# Problems in Binding a Rhamnan Synthesis F Family Protein with a Nanobody

## The starting design and how it sits

The target is a rhamnan synthesis F family protein from Brachyspira; the sequence used may be just one of its domains.

Target sequence: MKRLAIFAGYDKDNIIDDYVVYYIKELKKVADIVYVCNCNMLESELDKISSYCIHIINGRHGEYDFGSYKRGFIYVRNNKIIFDYDYLLLCNDSNFGPFIPFENMF

The binder is a nanobody, a single antibody domain that reaches its target with three loops, CDR1 to CDR3, and sometimes with the framework between them.

Starting nanobody: QVQLQESGGGLVQAGGSLRLSCAASGSVRSFNTMTWYRQAPGKQREWVATMNASGSARYASSVEGRFTLSRDNAKNTVYLQMNSLKPEDTAVYYCNLNHRGKDYWGQGTQVTVSS

Here is the predicted structure of the unmutated complex.
């Protein structure tokens, strides 16, 4: 069972806290990760998680978590990545988000 | 800045092999996510394979078992070994570097697989 996670990242100080790094590290065990910021994350902070992700999108878009999920989904759809996965996870630092079977998305 | 140069494309018969290279130059070094994409005429660009900064590789199901990523960190180069090539593998292959949330692209290299 292949899982793709879109992780919505945000921090008012543009850092990635240790508990988020731990969460991402554990999430990588069960999913491939696209990390999408809604802030201008410091580049050195992104180095903390780059080993666990297949793609990172940085920058403030101002649309909260749903804006991040939208941008991650557009990336994986436009590059036909999503078709190689059975489940899509929508995650942030507080939860794993809902599982959405890809049959229901197509 | 960062420049990517793909090489190794060409014409090959079905069942043959090619080795693509993507060399990165400029200010960007290790801790890079390197991805190969391909795009056939009139089709949407599609993901082929990704190697993250730890050296872990992921492959599209259409190429898994036939294509292999490797990396030479001293040369800042990622290789895509393509074995058992099929006509459906015919495309322009693009290298992408995703580094600290920024994307850098090469110009692409043509791979043509004849029947």
């Amino acid at each position: 069972m292949k899982r793709l996670a879109i992780f919505a990242g945000y921090d008012k100080d543009n850092i990635i806290d240790d508990y988020v790094v731990y969460y991402i590290k554990e999430l990588k065990k069960v999913a491939d990760i696209v990390y999408v910021c809604n802030c201008n994350m410091l580049e050195s902070e992104l180095d903390k998680i780059s080993s666990y992700c297949i793609h990172i999108i940085n920058g403030r878009h101002g649309e909260y978590d749903f804006g991040s999920y939208k941008r991650g989904f557009i990336y994986v759809r436009n590059n036909k990545i999503i078709f190689d996965y059975d489940y899509l996870l929508l995650c942030n630092d507080s939860n794993f988000g809902p599982f959405i079977p890809f049959e229901n998305m197509f | 800045q960062v420049q990517l140069q793909e090489s190794g494309g060409g014409l090959v018969q079905a069942g043959g092999s090619l080795r693509l290279s993507c060399a990165a130059s400029g200010s960007v070094r290790s801790f890079n996510t390197m991805t190969w994409y391909r795009q056939a005429p009139g089709k949407q660009r599609e993901w082929v394979a990704t190697m993250n900064a730890s050296g872990s590789a992921r492959y599209a199901s259409s190429v898994e078992g036939r294509f292999t990523l490797s990396r030479d960190n001293a040369k800042n180069t990622v290789y895509l070994q393509m074995n058992s090539l099929k006509p459906e593998d015919t495309a322009v292959y693009y290298c992408n570097l995703n580094h600290r949330g920024k994307d850098y692209w090469g110009q692409g290299t043509q791979v043509t697989v004849s029947s």

Residues are numbered sequentially along each chain. Every structure and every outcome below is computed, not measured, and whether any of these designs really binds is unknown.

In the starting model, the binder's framework lies along the target's 77–84 stretch. Q44 hydrogen-bonds to the backbone of R77 and N78, R45 to N79, and W47 pairs backbone to backbone with N79 while packing on I81 and D84. CDR2 faces the target's loop at S50–I54, where N52 hydrogen-bonds to the backbone of S51; nearby, R58 forms a salt bridge with D32. In CDR3, R100 and K102 form salt bridges with the target's acidic E43, and N98 reaches the strand at H55 and I56. CDR1 adds only T33, packed on I54.

Each problem below changes one or two binder residues in the best design so far, called the baseline.

## CDR3 and CDR2 over the middle of the site

G101 is a glycine in CDR3, between two basic neighbors, R100 and K102. What does the mutation G101E do?

The variant is far less likely to bind, by the model, so the starting design remains the baseline. G101 lies close to L46, I56, I57 and N58 of the target with only marginal contact. With E101 the model finds no placement it trusts. A likely reason is size: glycine has no side chain, and glutamate needs room.

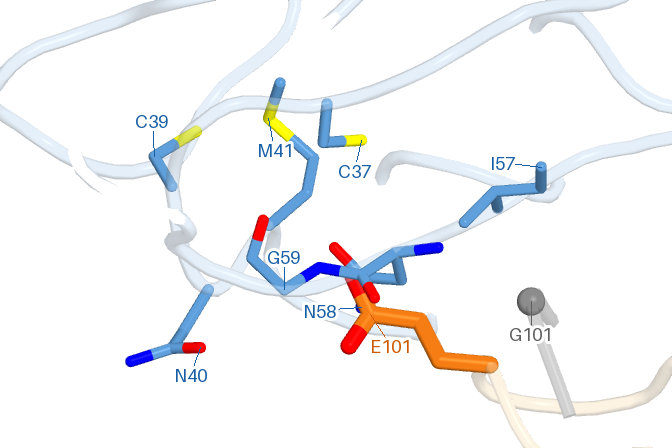
Close-up of G101E laid onto the earlier design's pose, with the old side chain gray, the new one orange and target residues C37, C39, N40, M41, I57, N58 and G59 blue. Throughout, dashed lines are the polar contacts of just the one model drawn; only those that persist from model to model count as bonds in the text.

N52 sits in CDR2, facing the target's loop. Does a greasy side chain serve better there, as in N52L?

Yes: the variant is predicted to bind more tightly and becomes the baseline. N52 hydrogen-bonds to the backbone of S51; L52 gives that up and packs on I54 instead, while T50 loses its own packing on I54. The gain probably reflects one hydrophobic side chain meeting another.

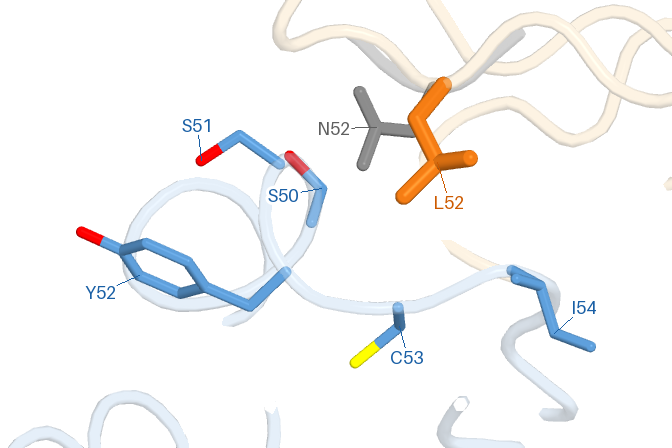
Close-up of N52L with target residues S50, S51, Y52, C53 and I54.

With L52 in place, is G101E any easier to accommodate?

It is not. The mutation is again computed to be strongly unfavorable, and the baseline keeps G101. The glycine's light contacts with L46, I56, I57 and N58 give way, as before, to a model with no dependable pose. The change in CDR2 does nothing to relieve the problem, which fits a local shortage of space.

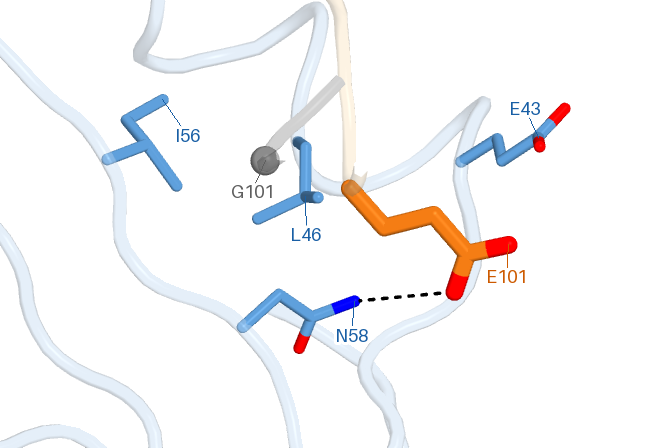
Close-up of G101E in the L52 design with target residues E43, L46, I56 and N58.

## The charged rim of CDR1 and CDR2

F31 is in CDR1 and S56 is towards the far end of CDR2. What if both become charged, as F31K/S56D?

The pair is predicted to bind more tightly and is carried forward. F31 has no steady partner on the target, whereas K31 packs on D47. S56 only grazes K28; D56 forms a salt bridge with it. L52 also gains packing on C53, and S54 on S51. Each new charge lies near an opposite one, a plausible source of the gain, though the two mutations are not separated here.

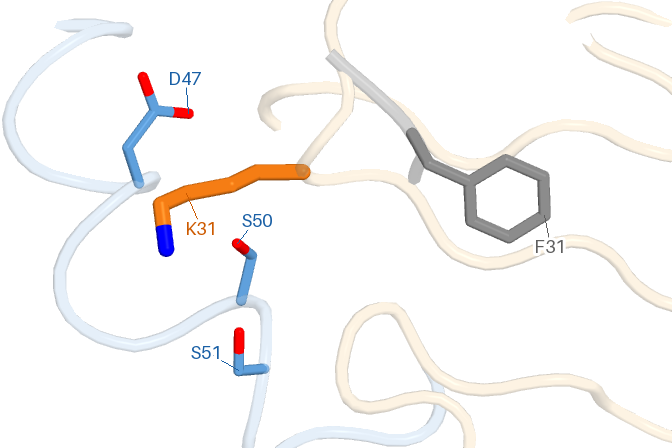
Close-up of F31K, with the old binder laid onto the new pose, and target residues D47, S50 and S51.

How much rests on the new aspartate? D56F replaces it with an aromatic ring.

The variant is predicted to bind more weakly, so D56 stays. The salt bridge with K28 disappears and F56 makes only slight contact with that lysine. K31 also stops packing on D47. The simplest inference is that an uncharged ring cannot replace the charge pairing.

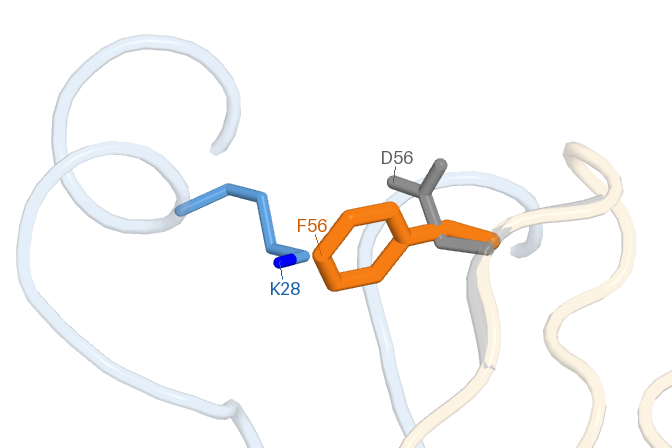
Close-up of D56F with target residue K28.

A53 lies in the middle of CDR2, against the target's serines. Can a long, charged side chain improve it, as in A53K?

The model sees practically no difference, and the baseline is unchanged. A53 packs on S51; K53 packs on both S50 and S51 and hydrogen-bonds to S50. Elsewhere, K31 loses its packing on D47 and T33 its packing on I54. The local gains may simply be offset by these losses.

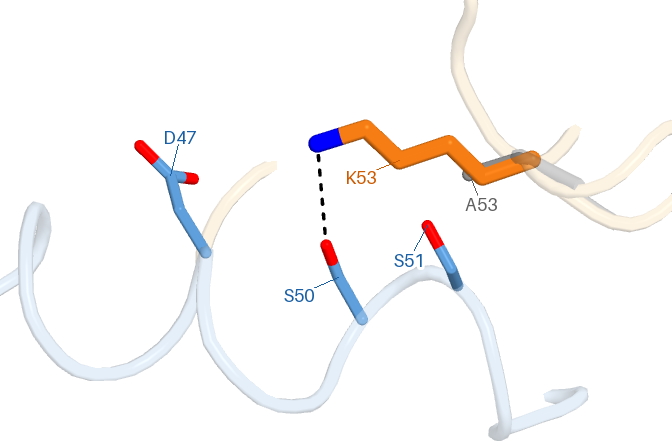
Close-up of A53K with target residues D47, S50 and S51.

## CDR1 and CDR3 around E43 and the H55–I56 strand

What happens when two CDR3 residues change together, N98D/R100S?

This variant is far less likely to bind, by the model, and is set aside. D98 keeps the hydrogen bond to the backbone of I56 and adds one to H55, but loses its packing there. S100 gives up salt bridges with E43 and D47 for hydrogen bonds to D47 and packing on L46. The binder's R29 now forms salt bridges with E43 and D47, so the contacts alone do not explain so large a drop, nor say which mutation matters more.

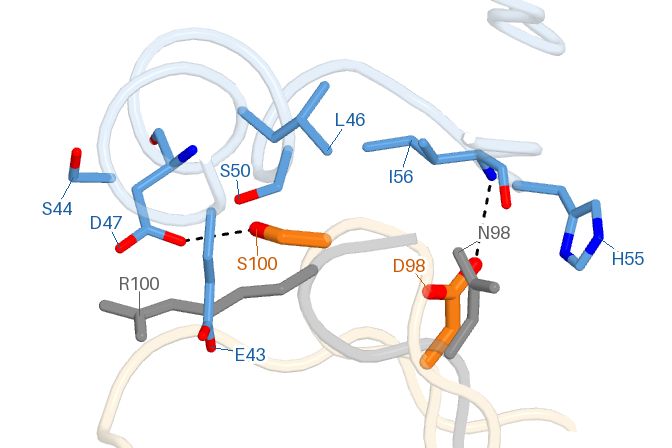
Close-up of N98D/R100S with target residues E43, S44, L46, D47, S50, H55 and I56.

Now R100 loses its side chain altogether while CDR1 turns greasier: T33I/R100G. Better or worse?

The pair is computed to be favorable and sets a new baseline. T33 packs on I54 and hydrogen-bonds to the backbone of C53; I33 packs on S50, C53, I54, H55 and I56. G100 loses the arginine's salt bridges with E43 and D47, but its backbone hydrogen-bonds to N58, and R29 now pairs with E43. The broader hydrophobic contact of I33 is a reasonable explanation, although the mutations come together.

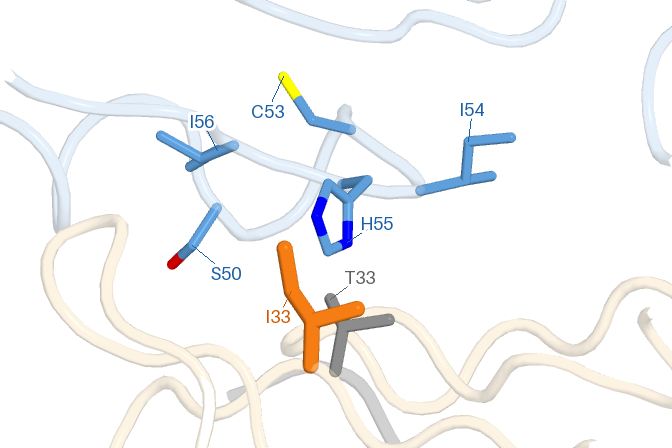
Close-up of T33I with target residues S50, C53, I54, H55 and I56.

S30 is in CDR1 and T50 opens CDR2. Does more bulk help in S30N/T50F?

The prediction hardly moves, and the baseline stands. N30, like S30, just reaches D47. F50 keeps the packing on I54 and adds I81, and W47 gains a hydrogen bond to D84, but K102 loses its salt bridge with E43. Extra contact at one place may be balanced by the charge pair lost at another.

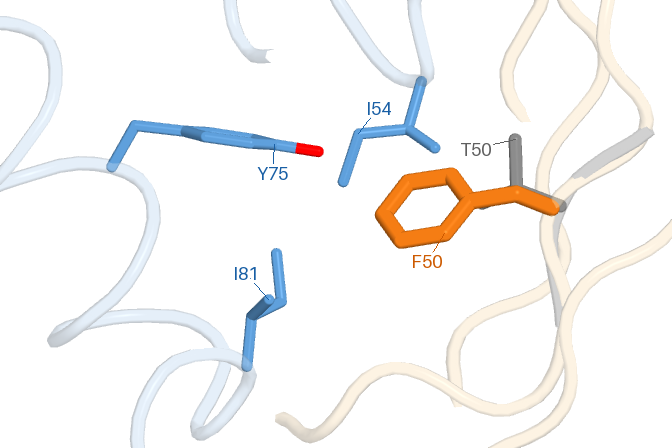
Close-up of T50F with target residues I54, Y75 and I81.

D103 closes CDR3, near the strand. Is a large aromatic side chain useful there, as in D103Y?

By the model, the variant is about as likely to bind as the baseline, which is retained. D103 is barely in reach of H55, while Y103 packs on it and hydrogen-bonds both to it and to the backbone of I56. N98 exchanges packing on H55 for a hydrogen bond, and H99 gains contacts with E43. Why so many added contacts bring no predicted gain is not clear from the model.

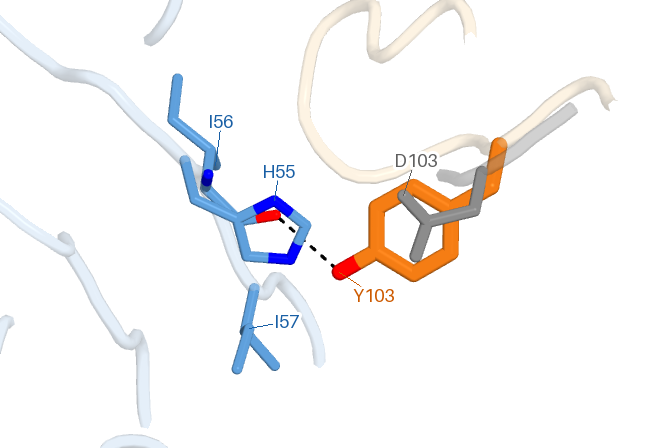
Close-up of D103Y with target residues H55, I56 and I57.

## From the edge of CDR2 to its center

Y59 is at the outer edge of CDR2. Does the larger ring of Y59W find anything to hold?

The outcome is level with the baseline, so Y59 remains. Both the tyrosine and the tryptophan come only marginally near K2. K102 loses its salt bridge with E43, without a visible penalty in the prediction. A side chain with so little contact probably has little influence.

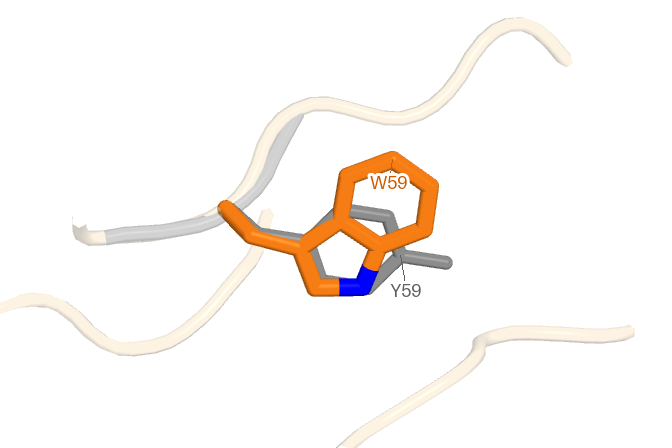
Close-up of Y59W, where no target residue is close enough to be drawn.

What if CDR2 loses a side chain while CDR3 gains a big one, as S54G/N98Y?

The variant is computed to be highly unfavorable, and both residues are kept. In the baseline, S54 packs on S51 and hydrogen-bonds to its backbone, while N98 packs on H55 and hydrogen-bonds to the backbone of I56. The variant has no reliable pose to compare. Glycine certainly cannot supply the serine's side-chain bond, but the blame cannot be divided between the two.

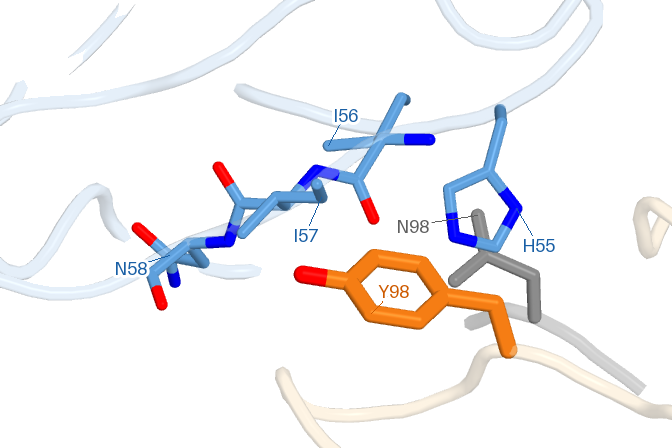
Close-up of N98Y laid onto the earlier design's pose, with target residues H55, I56, I57 and N58.

L52 is now surrounded by target residues. Can a charge take its place if G101 also changes, in L52E/G101S?

The predicted binding is much weaker, and the baseline holds. L52 packs on S51, Y52, C53 and I54. E52 keeps only C53 and I54, and its salt bridge with K28 comes with the like charge of D32 close by. S101 gains a hydrogen bond to E43, yet K102 loses its salt bridge there. A charge probably suits this greasy contact poorly, though G101S may share the cost.

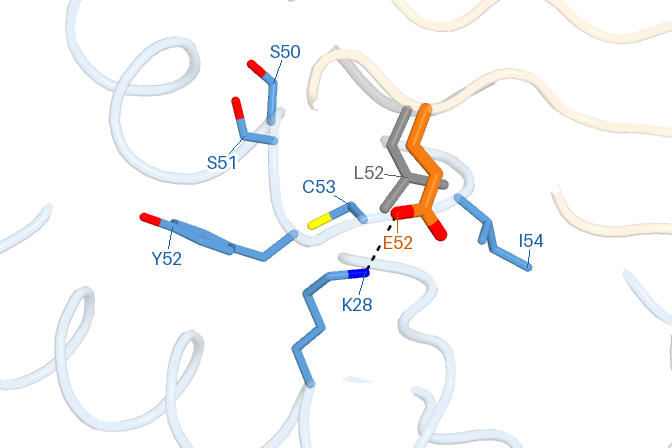
Close-up of L52E with target residues K28, S50, S51, Y52, C53 and I54.

T35 sits at the end of CDR1, mostly out of the target's reach. What does T35V/A53Y bring?

It is less likely to bind, by the model, and is not carried forward. T35 has slight contact with I54, and V35 has none that lasts. A53 packs on S50 and pairs with it backbone to backbone; Y53 packs on S51 instead, and that pairing is gone. K102 also loses E43. The bulk of tyrosine may disturb the close fit, but T35V is not ruled out as a cause.

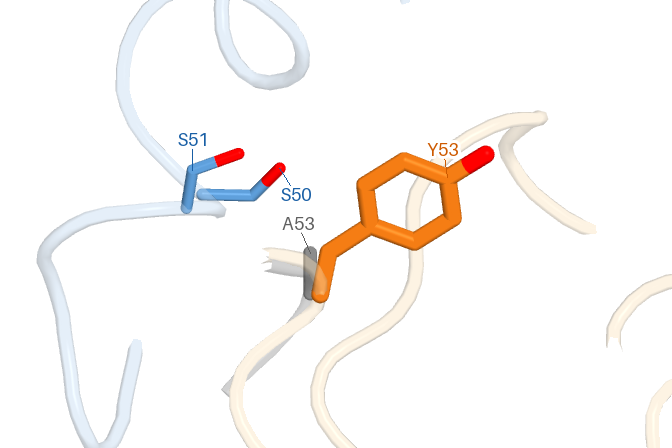
Close-up of A53Y with target residues S50 and S51.

## CDR1 and CDR2 around the S50–I54 loop

Does K31 need its charge? K31Y/H99N removes it and alters CDR3 as well.

The pair is predicted to bind about equally well, and the baseline does not change. K31 packs on D47, and its backbone hydrogen-bonds to S50. Y31 keeps the packing but not that bond. H99 only brushes E43 and D47, and N99 loses even this, while N98 gains packing on I56. Packing on D47 seems possible with or without the positive charge.

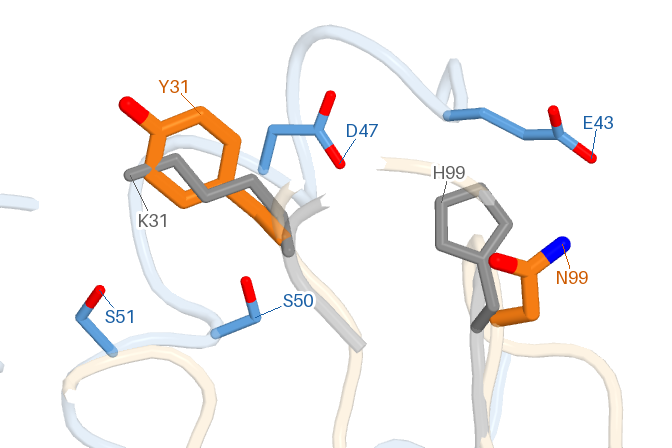
Close-up of K31Y/H99N with target residues E43, D47, S50 and S51.

What if T35 becomes long and charged while D103 loses its side chain, as T35K/D103G?

The variant is far less likely to bind, by the model, and is dropped. K35 comes just within reach of Y75, G103 has no steady contact, and the whole pose shifts. I33 loses packing on S50 and C53, and W47 loses D84. Lysine's length and charge may be hard to fit at position 35, but the two mutations are not tested apart.

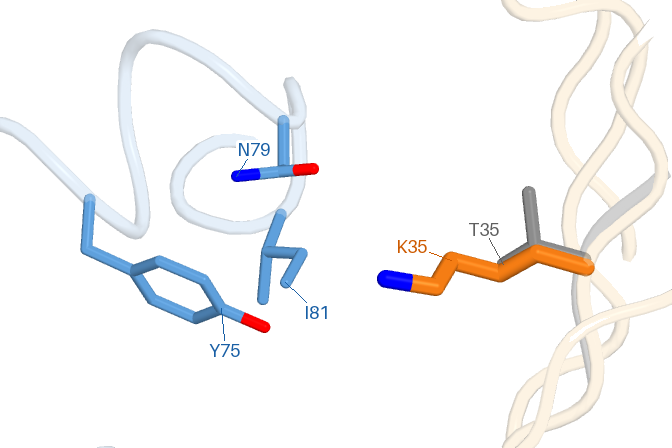
Close-up of T35K, with the old binder laid onto the new pose, and target residues Y75, N79 and I81.

Is a modest increase in bulk acceptable in A53V/Y59F?

It appears so: the prediction is essentially unchanged, and the baseline stays. V53 packs on S50 and S51 but loses A53's backbone pairing with S50. F59 touches K2 as faintly as Y59 does. I33 loses S50, L52 loses Y52, and S54 loses its hydrogen bond to the backbone of S51. The added packing may make up for these losses.

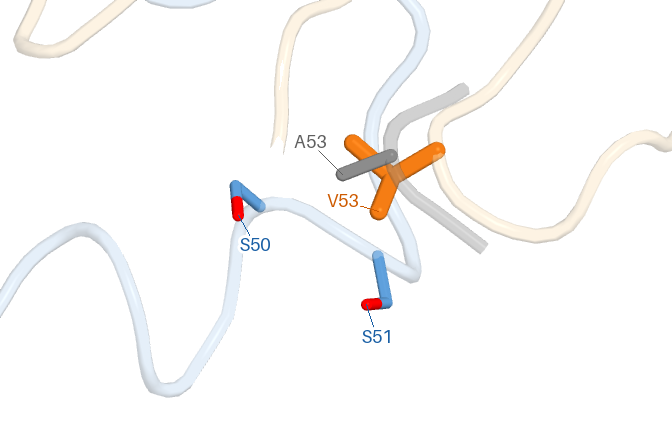
Close-up of A53V with target residues S50 and S51.

Finally, can the center of CDR2 carry two basic residues, L52K/S54R?

The mutations are computed to be very unfavorable together, and neither is kept. L52's packing on S51 through I54 and S54's contacts with S51 have no trustworthy counterpart in the variant. Two large positive side chains probably fit badly where a greasy one and a small polar one sit, with the target's K28 also nearby.

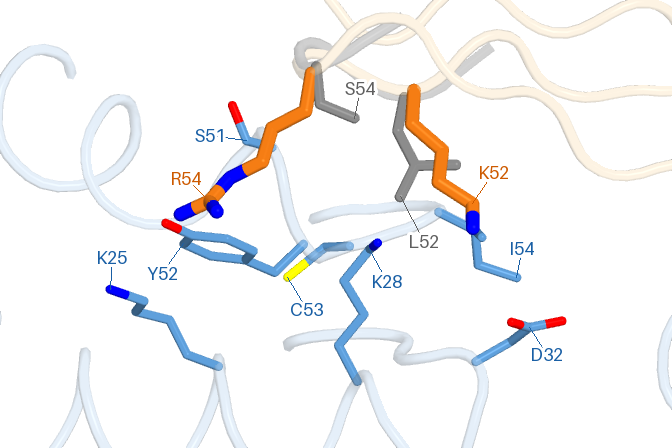
Close-up of L52K/S54R laid onto the earlier design's pose, with target residues K25, K28, D32, S51, Y52, C53 and I54.

The overall best is therefore the baseline set by T33I/R100G, which also carries N52L and F31K/S56D. By the model, it is far more likely to bind than the starting design.

Final nanobody: QVQLQESGGGLVQAGGSLRLSCAASGSVRSKNIMTWYRQAPGKQREWVATMLASGDARYASSVEGRFTLSRDNAKNTVYLQMNSLKPEDTAVYYCNLNHGGKDYWGQGTQVTVSS

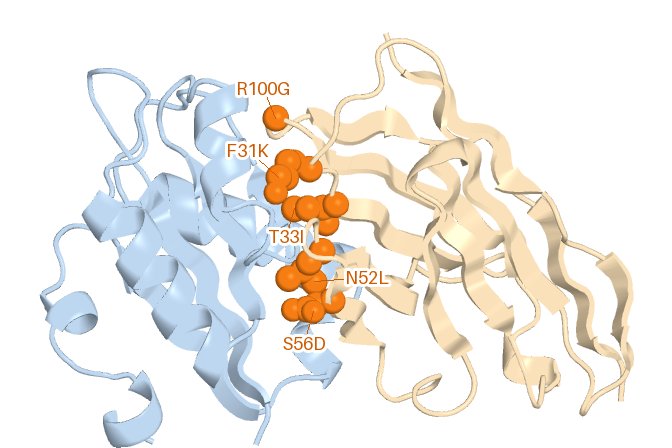
The whole final complex, with the target pale blue, the binder pale orange and the side chains that differ from the start shown as orange spheres.

## What this target wants from a binder

The predictions favor a greasy center. Binder position 52 should be hydrophobic, to pack along S51–I54: leucine improves on asparagine, and both variants that put a charge there fare far worse, though each carries a second mutation. Isoleucine at 33 extends this contact to H55 and I56, in a favorable pair.

Around that center, charge should be matched. D56 answers the target's K28, and replacing it with phenylalanine costs predicted binding. Near E43 and D47, basic residues such as R29 and K102 fit, but no single salt bridge looks indispensable: R100 can become glycine within a successful pair, and K102 can lose E43 without a clear change. At 31, lysine and tyrosine appear interchangeable.

Small residues matter where the chains run close. Position 101 favors glycine, since glutamate fails in both designs where it is tried alone. Position 53 tolerates alanine, lysine and probably valine; tyrosine is doubtful. S54 and N98, which hydrogen-bond to the target's backbone, are best left alone, as is T35, although every variant at these three positions changes something else too. Y59 offers little to gain, and extra contacts at 50 or 103 do not improve the prediction.

The framework residues Q44, R45 and W47 hold the target's 77–84 stretch from start to finish. They are never mutated here, so keeping them is a sensible default rather than a tested lesson.